# Side-chain changes in a minibinder against an IpaH-like protein

The target was an IpaH-like protein from Enterobacteriaceae.

Target sequence: MIMTNINTACVKNNASYQLNNALPNKETISSNFCERLEQWGNKSVNNGEERAIAVERIKEAYNSNMASLDLSYLDLSELPPIPSTVNTLNLENNCLTCLDLADNASLVNINLSVNKINTITFPKEPKLENIYINHNNLESLDLKNQHSLVNLEAQNNSLKK

Starting binder sequence: MSIFLERLERVLEEHPELAGNPREVADRAIIEAWAEFFALLSLRARVAGDEELTEEIDEELEALREFLEEAKEWYEEEREERRGRRGRRGRRR

The two are predicted to dock like this:
Amino acid sequence: MIMTNINTACVKNNASYQLNNALPNKETISSNFCERLEQWGNKSVNNGEERAIAVERIKEAYNSNMASLDLSYLDLSELPPIPSTVNTLNLENNCLTCLDLADNASLVNINLSVNKINTITFPKEPKLENIYINHNNLESLDLKNQHSLVNLEAQNNSLKK
Amino acid sequence: MSIFLERLERVLEEHPELAGNPREVADRAIIEAWAEFFALLSLRARVAGDEELTEEIDEELEALREFLEEAKEWYEEEREERRGRRGRRGRRR
Repeated sequence: MIMTNINTACVKNNASYQLNNALPNKETISSNFCERLEQWGNKSVNNGEERAIAVERIKEAYNSNMASLDLSYLDLSELPPIPSTVNTLNLENNCLTCLDLADNASLVNINLSVNKINTITFPKEPKLENIYINHNNLESLDLKNQHSLVNLEAQNNSLKK
Repeated sequence: MSIFLERLERVLEEHPELAGNPREVADRAIIEAWAEFFALLSLRARVAGDEELTEEIDEELEALREFLEEAKEWYEEEREERRGRRGRRGRRR
């Protein structure tokens, strides 16, 4: 297995999260999430990206505590904030290139097929059982700590055996 | 598209308040189908020694694959319509 962890564009500041976790409550978490979502949705990108549609769907999922979220076919170039209630996420057919899922520890099922992903980071203690990541640009895929994984589809990449 | 329509009708029966929003009905049906599909994949792995149950699971997975392929086509058509509005006229009318 070839392990590569190139994550210069996807590094997150865990110190801020750990400080907030000392005093977690629903209202504090809700305000932070909605602010992060609005900031993500308002980034200036000129590539036909449908962030407004994504924001609307994410708000619905967040407000209704939905376990599943479909953000496929929206030409997204960057992972949006995902509600912590979501365990099944469909991002098929977008334009993602570098994906950092370290903070998305609730995910069990993810469809990332038909993107441009060359770098992906999984949660440290992941619950992932099903991963679809066909038709991407991966040269390696580090699954060392994915102990719950039961189905992996990674066809049409550049993976070395 | 009869399999796709059947699942949309089920969502409307359970959530009649969505009748004025067919996009939300479809979105709800699609995410439920993905959740069912993946749950069945995980169940299949847990019951791999039971051939009869595995066969029943595989029949359900096949039906879900058909629905999800239709859902992908629907989302792809919608994306092409949005691309046509921003770019060249290539839409069908």

All structures and outcomes described here were predicted by computation, and none was measured.

## 1. Positions 23 and 34

Changing binder arginine 23 to glycine and tryptophan 34 to threonine was predicted to be strongly deleterious. Arg23 had sat near the target's like-charged Arg57, and Trp34 had rested against target Asn90. The candidate could not be placed reliably, so its contacts offered no explanation. Loss of the large ring, or weakening of helix 2 by glycine, may have contributed.

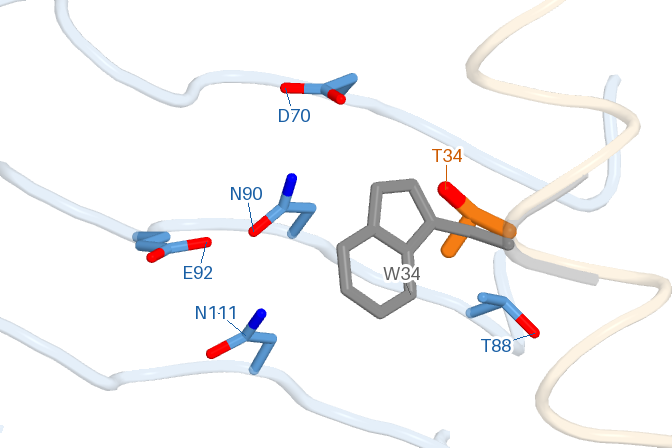
Tryptophan 34 to threonine, overlaid on the earlier pose, with the old side chain gray, the new one orange and target residues, including Asn90, blue. Throughout, dashed lines are the polar contacts of just the one model drawn; a bond that most other predictions lack is treated as absent in the text.

## 2. Position 75

The change of binder tyrosine 75 to arginine gave a better predicted binder and was carried forward. Like the tyrosine, this helix 3 arginine lay against target Tyr73, but it added a salt bridge to target Asp70. That pairing apparently outweighed its proximity to the target's positive Arg57.

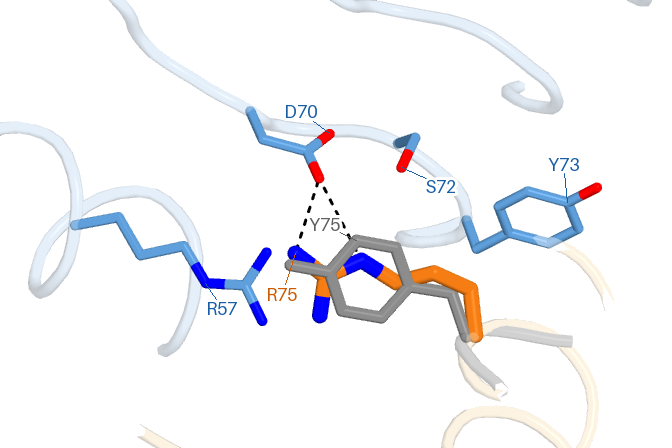
Tyrosine 75 to arginine, with target Arg57, Asp70 and Tyr73.

## 3. Position 75

Changing binder arginine 75 to tryptophan was computed to be highly unfavorable, and arginine stayed. The indole packed against target Arg57 and Tyr73 but could not replace the salt bridge to Asp70. Charge pairing seemed to matter more here than aromatic surface.

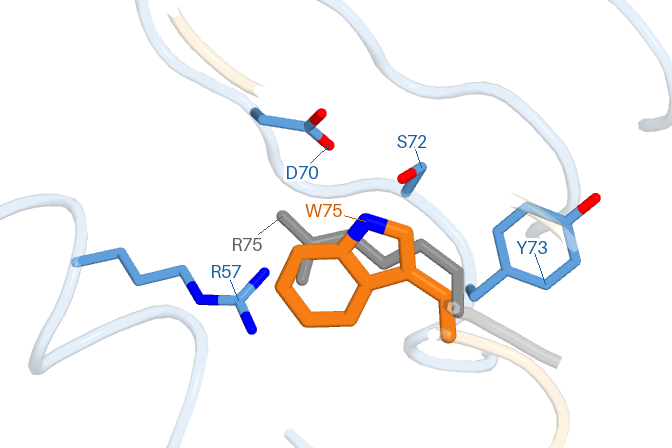
Arginine 75 to tryptophan, with target Arg57, Asp70 and Tyr73.

## 4. Positions 41 and 79

A candidate changing leucine 41 to valine and arginine 79 to methionine was a poorer predicted binder than the best design so far. Binder residue 41 exchanged contact with target Tyr132 for Asn151. Met79 still met target Tyr73 but lacked arginine's salt bridge to Asp75 and hydrogen bond to Asn93. Those polar losses were a plausible cause, although neither change was tested alone.

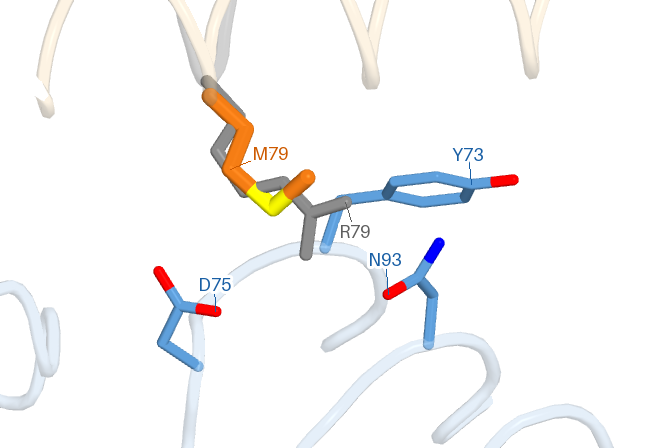
Arginine 79 to methionine, with target Tyr73, Asp75 and Asn93.

## 5. Positions 27 and 45

Together, binder aspartate 27 to tyrosine and alanine 45 to leucine were predicted to be deleterious. Tyr27 gave up a salt bridge to target Arg57, instead packing against Arg57 and Asp70 and hydrogen bonding to the latter's backbone. Leu45 touched target Val150, as alanine had. Added bulk at these helix 2 sites brought no net benefit.

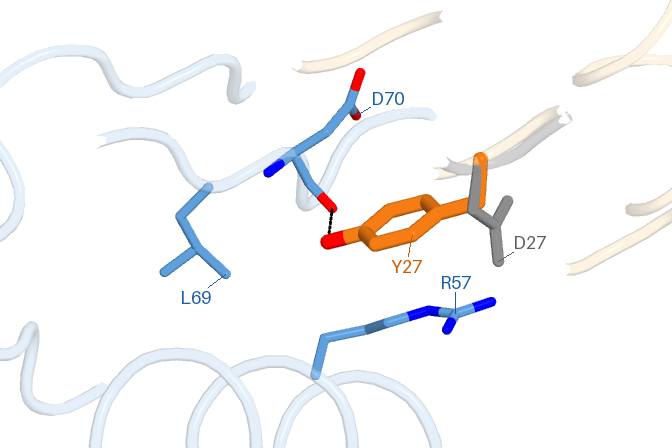
Aspartate 27 to tyrosine, with target Arg57, Leu69 and Asp70.

## 6. Positions 24, 27, 37 and 41

This candidate combined glutamate 24 to glutamine, aspartate 27 to glutamine, phenylalanine 37 to leucine and leucine 41 to phenylalanine, and was computed to be unfavorable. Gln24 removed a negative charge near target Glu60, while Gln27 lost the salt bridge to target Arg57. Binder residues 37 and 41 both stayed against target Tyr132. Indirect losses may have mattered too: binder Arg28 parted from target Glu60, and binder Trp34 from target Asn90.

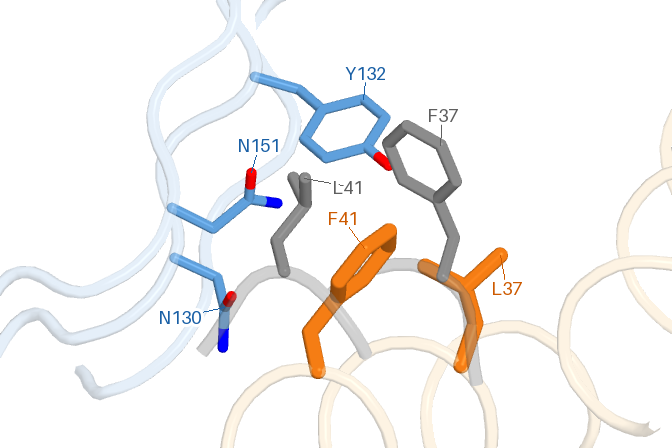
Leucine 41 to phenylalanine and phenylalanine 37 to leucine, with target Asn130, Tyr132 and Asn151.

## 7. Positions 27 and 72

Changing binder aspartate 27 to asparagine and lysine 72 to arginine was predicted to be beneficial, and both joined Arg75 in the best design so far. Arg72 kept lysine's salt bridge to target Glu92 and also reached target Tyr73, perhaps because a flat guanidinium group sits well against a ring. Asn27 only grazed target Arg57, so the former salt bridge there appeared dispensable in this combination.

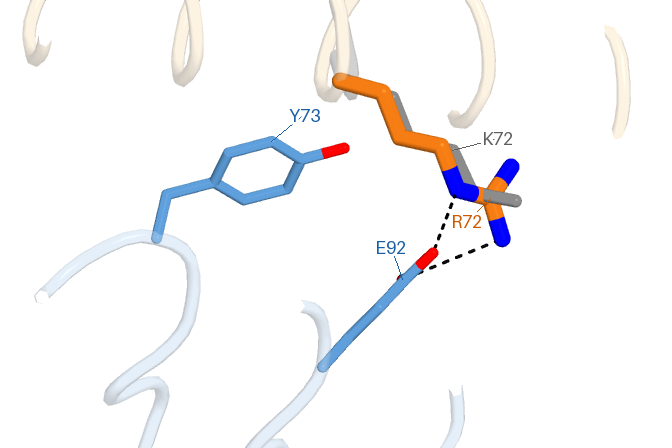
Lysine 72 to arginine, with target Tyr73 and Glu92.

## 8. Position 24

On its own, binder glutamate 24 to arginine was predicted to be neutral and was not adopted. It turned a like-charge approach to target Glu60 into a salt bridge, so the contacts did not explain the lack of gain. Possibly a second partner added little, since binder Arg28 already paired with that glutamate.

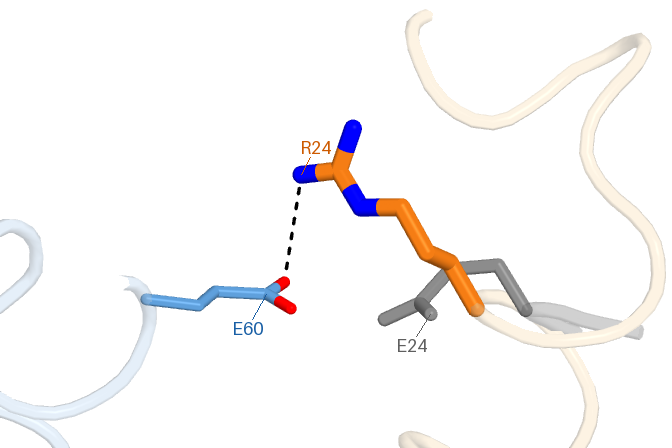
Glutamate 24 to arginine, with target Glu60.

## 9. Positions 31, 75, 79 and 86

Changing isoleucine 31 to leucine, arginine 75 to tyrosine, arginine 79 to asparagine and arginine 86 to histidine produced a poorer predicted binder. Leu31 packed much as isoleucine had. Replacing the arginines, however, removed salt bridges to target Asp70, Asp75 and Glu50, respectively. Binder Tyr75 and Asn79 still contacted target Tyr73, but helix 3 was probably a weaker match for the acidic surface around it.

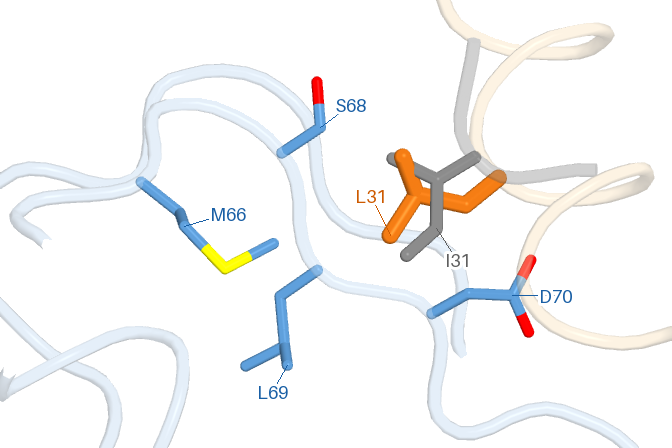
Isoleucine 31 to leucine, with target Ser68, Leu69 and Asp70.

## 10. Positions 35 and 41

The pairing of binder alanine 35 to phenylalanine with leucine 41 to arginine was computed to be very unfavorable. Ala35 had lightly brushed target Ser68 and Thr88, whereas the ring met Asn109. Arg41 left target Tyr132 for a salt bridge with Glu153. The binder shifted, and its Arg28 lost target Glu60. Crowding at position 35 may have caused the shift, but that change was not isolated.

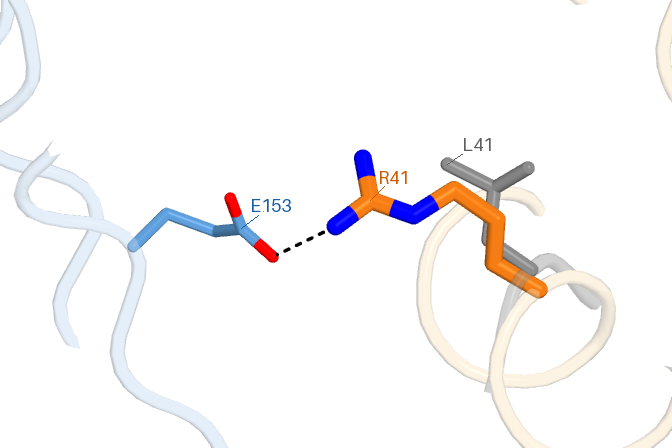
Leucine 41 to arginine, with target Glu153 and the old binder overlaid on the new pose.

## 11. Positions 24, 28, 45 and 79

A candidate with glutamate 24 to lysine, arginine 28 to alanine, alanine 45 to aspartate and arginine 79 to valine was a much poorer predicted binder. The pose moved, and binder Lys24 took over from Arg28 as the partner of target Glu60. Asp45 set a charge against the target's nonpolar Val150, while Val79 retained target Tyr73 but lost Asp75 and Asn93. Either could have been costly.

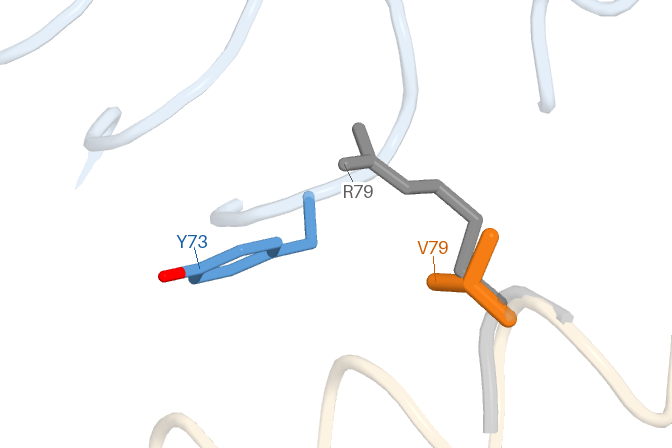
Arginine 79 to valine, with target Tyr73 and the old binder overlaid on the new pose.

## 12. Positions 30 and 72

Binder isoleucine 30 to valine, combined with arginine 72 to glutamate, was predicted to be severely deleterious. Residue 30 made only marginal contact with target Asp70 in either form, leaving the charge reversal as the likelier cause. It abolished the salt bridge to target Glu92, and although Glu72 still touched target Tyr73, binder Arg75 and Glu76 no longer did.

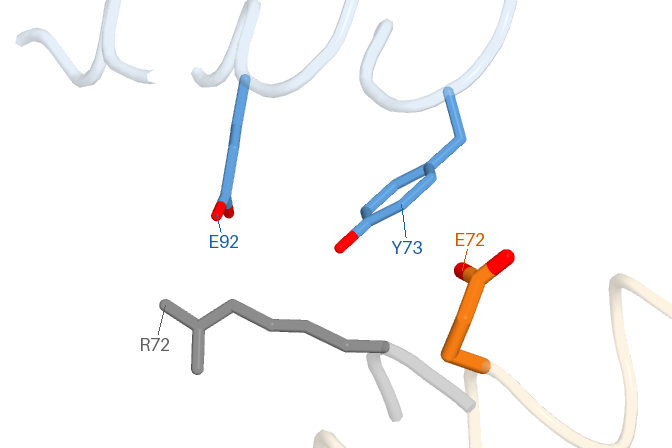
Arginine 72 to glutamate, with target Tyr73 and Glu92.

## 13. Positions 24 and 86

Changing binder glutamate 24 to arginine and arginine 86 to lysine was computed to be neutral, leaving the best design so far in place. Arg24 again paired with target Glu60, while Lys86 largely withdrew from target Gly48 and Glu50. Because Arg24 alone had been neutral, the salt bridge lost at position 86 seemed to contribute little.

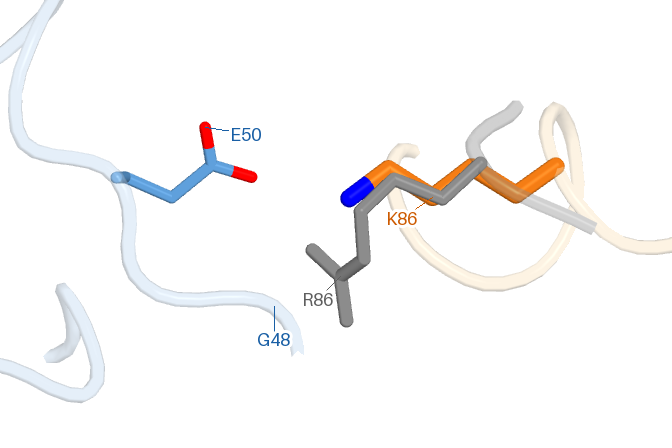
Arginine 86 to lysine, with target Gly48 and Glu50 and the old binder overlaid on the new pose.

## 14. Positions 31 and 86

With isoleucine 31 to valine and arginine 86 to alanine, the candidate was about as good a predicted binder as before and was not retained. Val31 preserved packing against target Ser68 and Asp70. Ala86 made no lasting contact, again suggesting that arginine's hold on target Gly48 and Glu50 was peripheral.

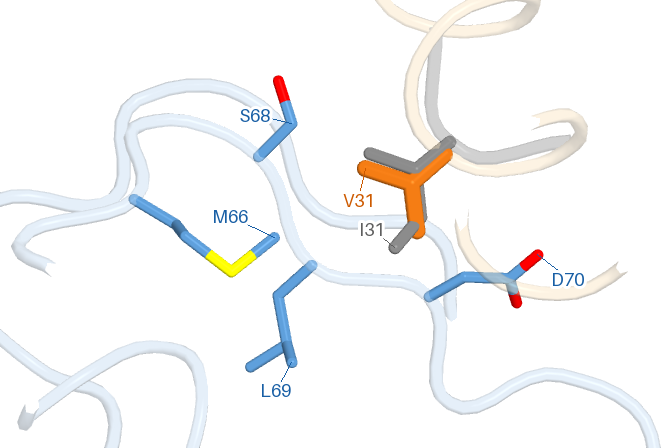
Isoleucine 31 to valine, with target Ser68 and Asp70.

## 15. Positions 38 and 82

Changing binder phenylalanine 38 to serine and arginine 82 to alanine was computed to be strongly unfavorable. Phe38 had spanned target Asn109, Asn111, Asn130 and Tyr132; serine packed only against Asn109, though a backbone hydrogen bond to Asn130 survived. Ala82 lost arginine's salt bridge to target Glu50, packing against Ile53 and hydrogen bond to the Tyr73 backbone. Each helix may have lost an anchor, but their shares could not be separated.

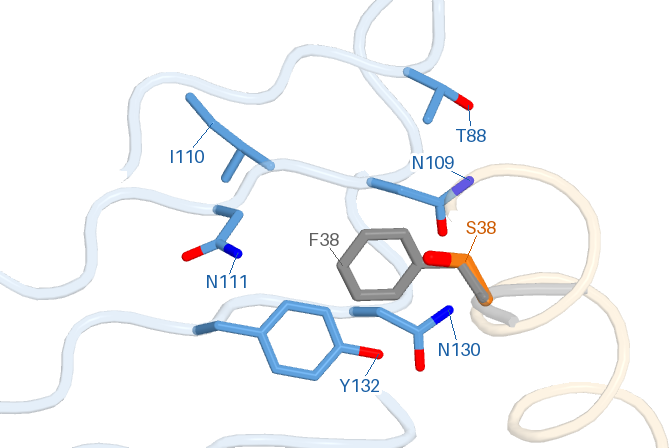
Phenylalanine 38 to serine, with target Asn109, Asn111, Asn130 and Tyr132.

## 16. Positions 24, 31, 41 and 74

The combination of binder glutamate 24 to arginine, isoleucine 31 to serine, leucine 41 to arginine and tryptophan 74 to tyrosine was predicted to be beneficial and was kept. Arg24 paired with target Glu60. Where isoleucine had only packed, Ser31 hydrogen bonded to the target's Asp70 backbone and, through its own backbone, to Ser68. Arg41 replaced leucine's packing with hydrogen bonds to target Tyr132 and Asn151. Residue 74 had no persistent target contact before or after.

The new hydrogen bonds plausibly suited this polar surface, though no single change could be credited. Arg41 had also appeared in the much poorer candidate 10, alongside Phe35, so its presence alone did not decide the outcome.

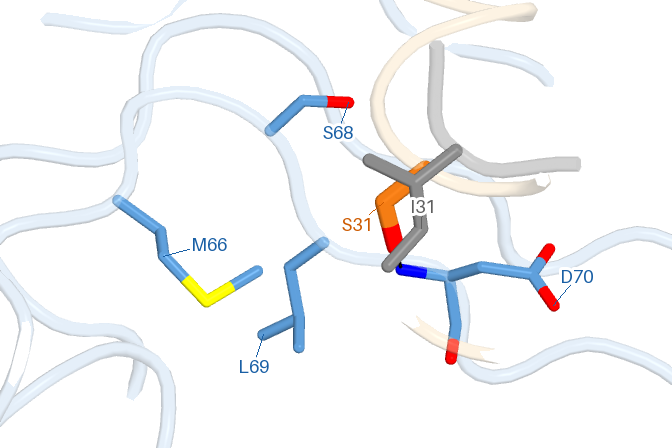
Isoleucine 31 to serine, with target Ser68, Leu69 and Asp70.

## The resulting design and what the predictions favored

Candidate 16 was the best design overall and a far better predicted binder than the start. It carried the changes from candidates 2, 7 and 16: Arg24, Asn27, Ser31, Arg41, Arg72, Tyr74 and Arg75.

Final binder sequence: MSIFLERLERVLEEHPELAGNPRRVANRAISEAWAEFFALRSLRARVAGDEELTEEIDEELEALREFLEEAREYREEEREERRGRRGRRGRRR

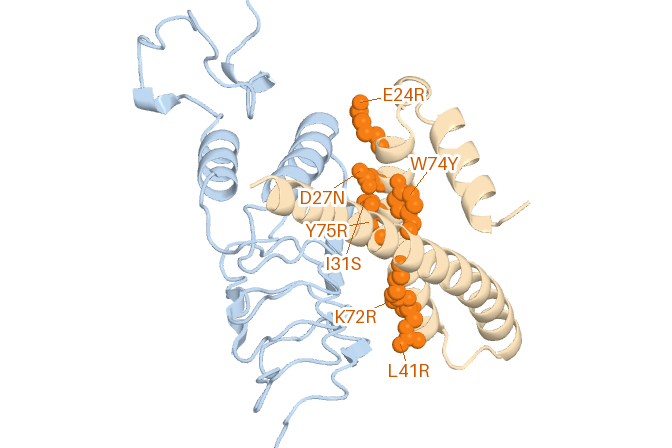
The final complex, with the target pale blue, the binder pale orange and side chains that differ from the start as orange spheres.

On helix 3, the predictions favored arginines at binder positions 72, 75, 79 and 82, surrounding target Tyr73 and pairing with target Glu92, Asp70, Asp75 and Glu50, respectively. The evidence was cleanest at position 75, where arginine outperformed two aromatic residues in single changes.

On helix 2, the favored designs kept aromatic Trp34, Phe37 and Phe38 against the target's strands and small alanines at 35 and 45. The best also had polar side chains at 27, 31 and 41, and retained Arg28 opposite target Glu60. Salt bridges from binder positions 24 and 86 appeared to add little.

The predictions disfavored candidates that removed or reversed the central positive charges of helix 3, shrank the rings at 34 or 38, or put bulk at 35 or bulk or charge at 45. Most of these changes came in combinations, so their individual costs remained inferences.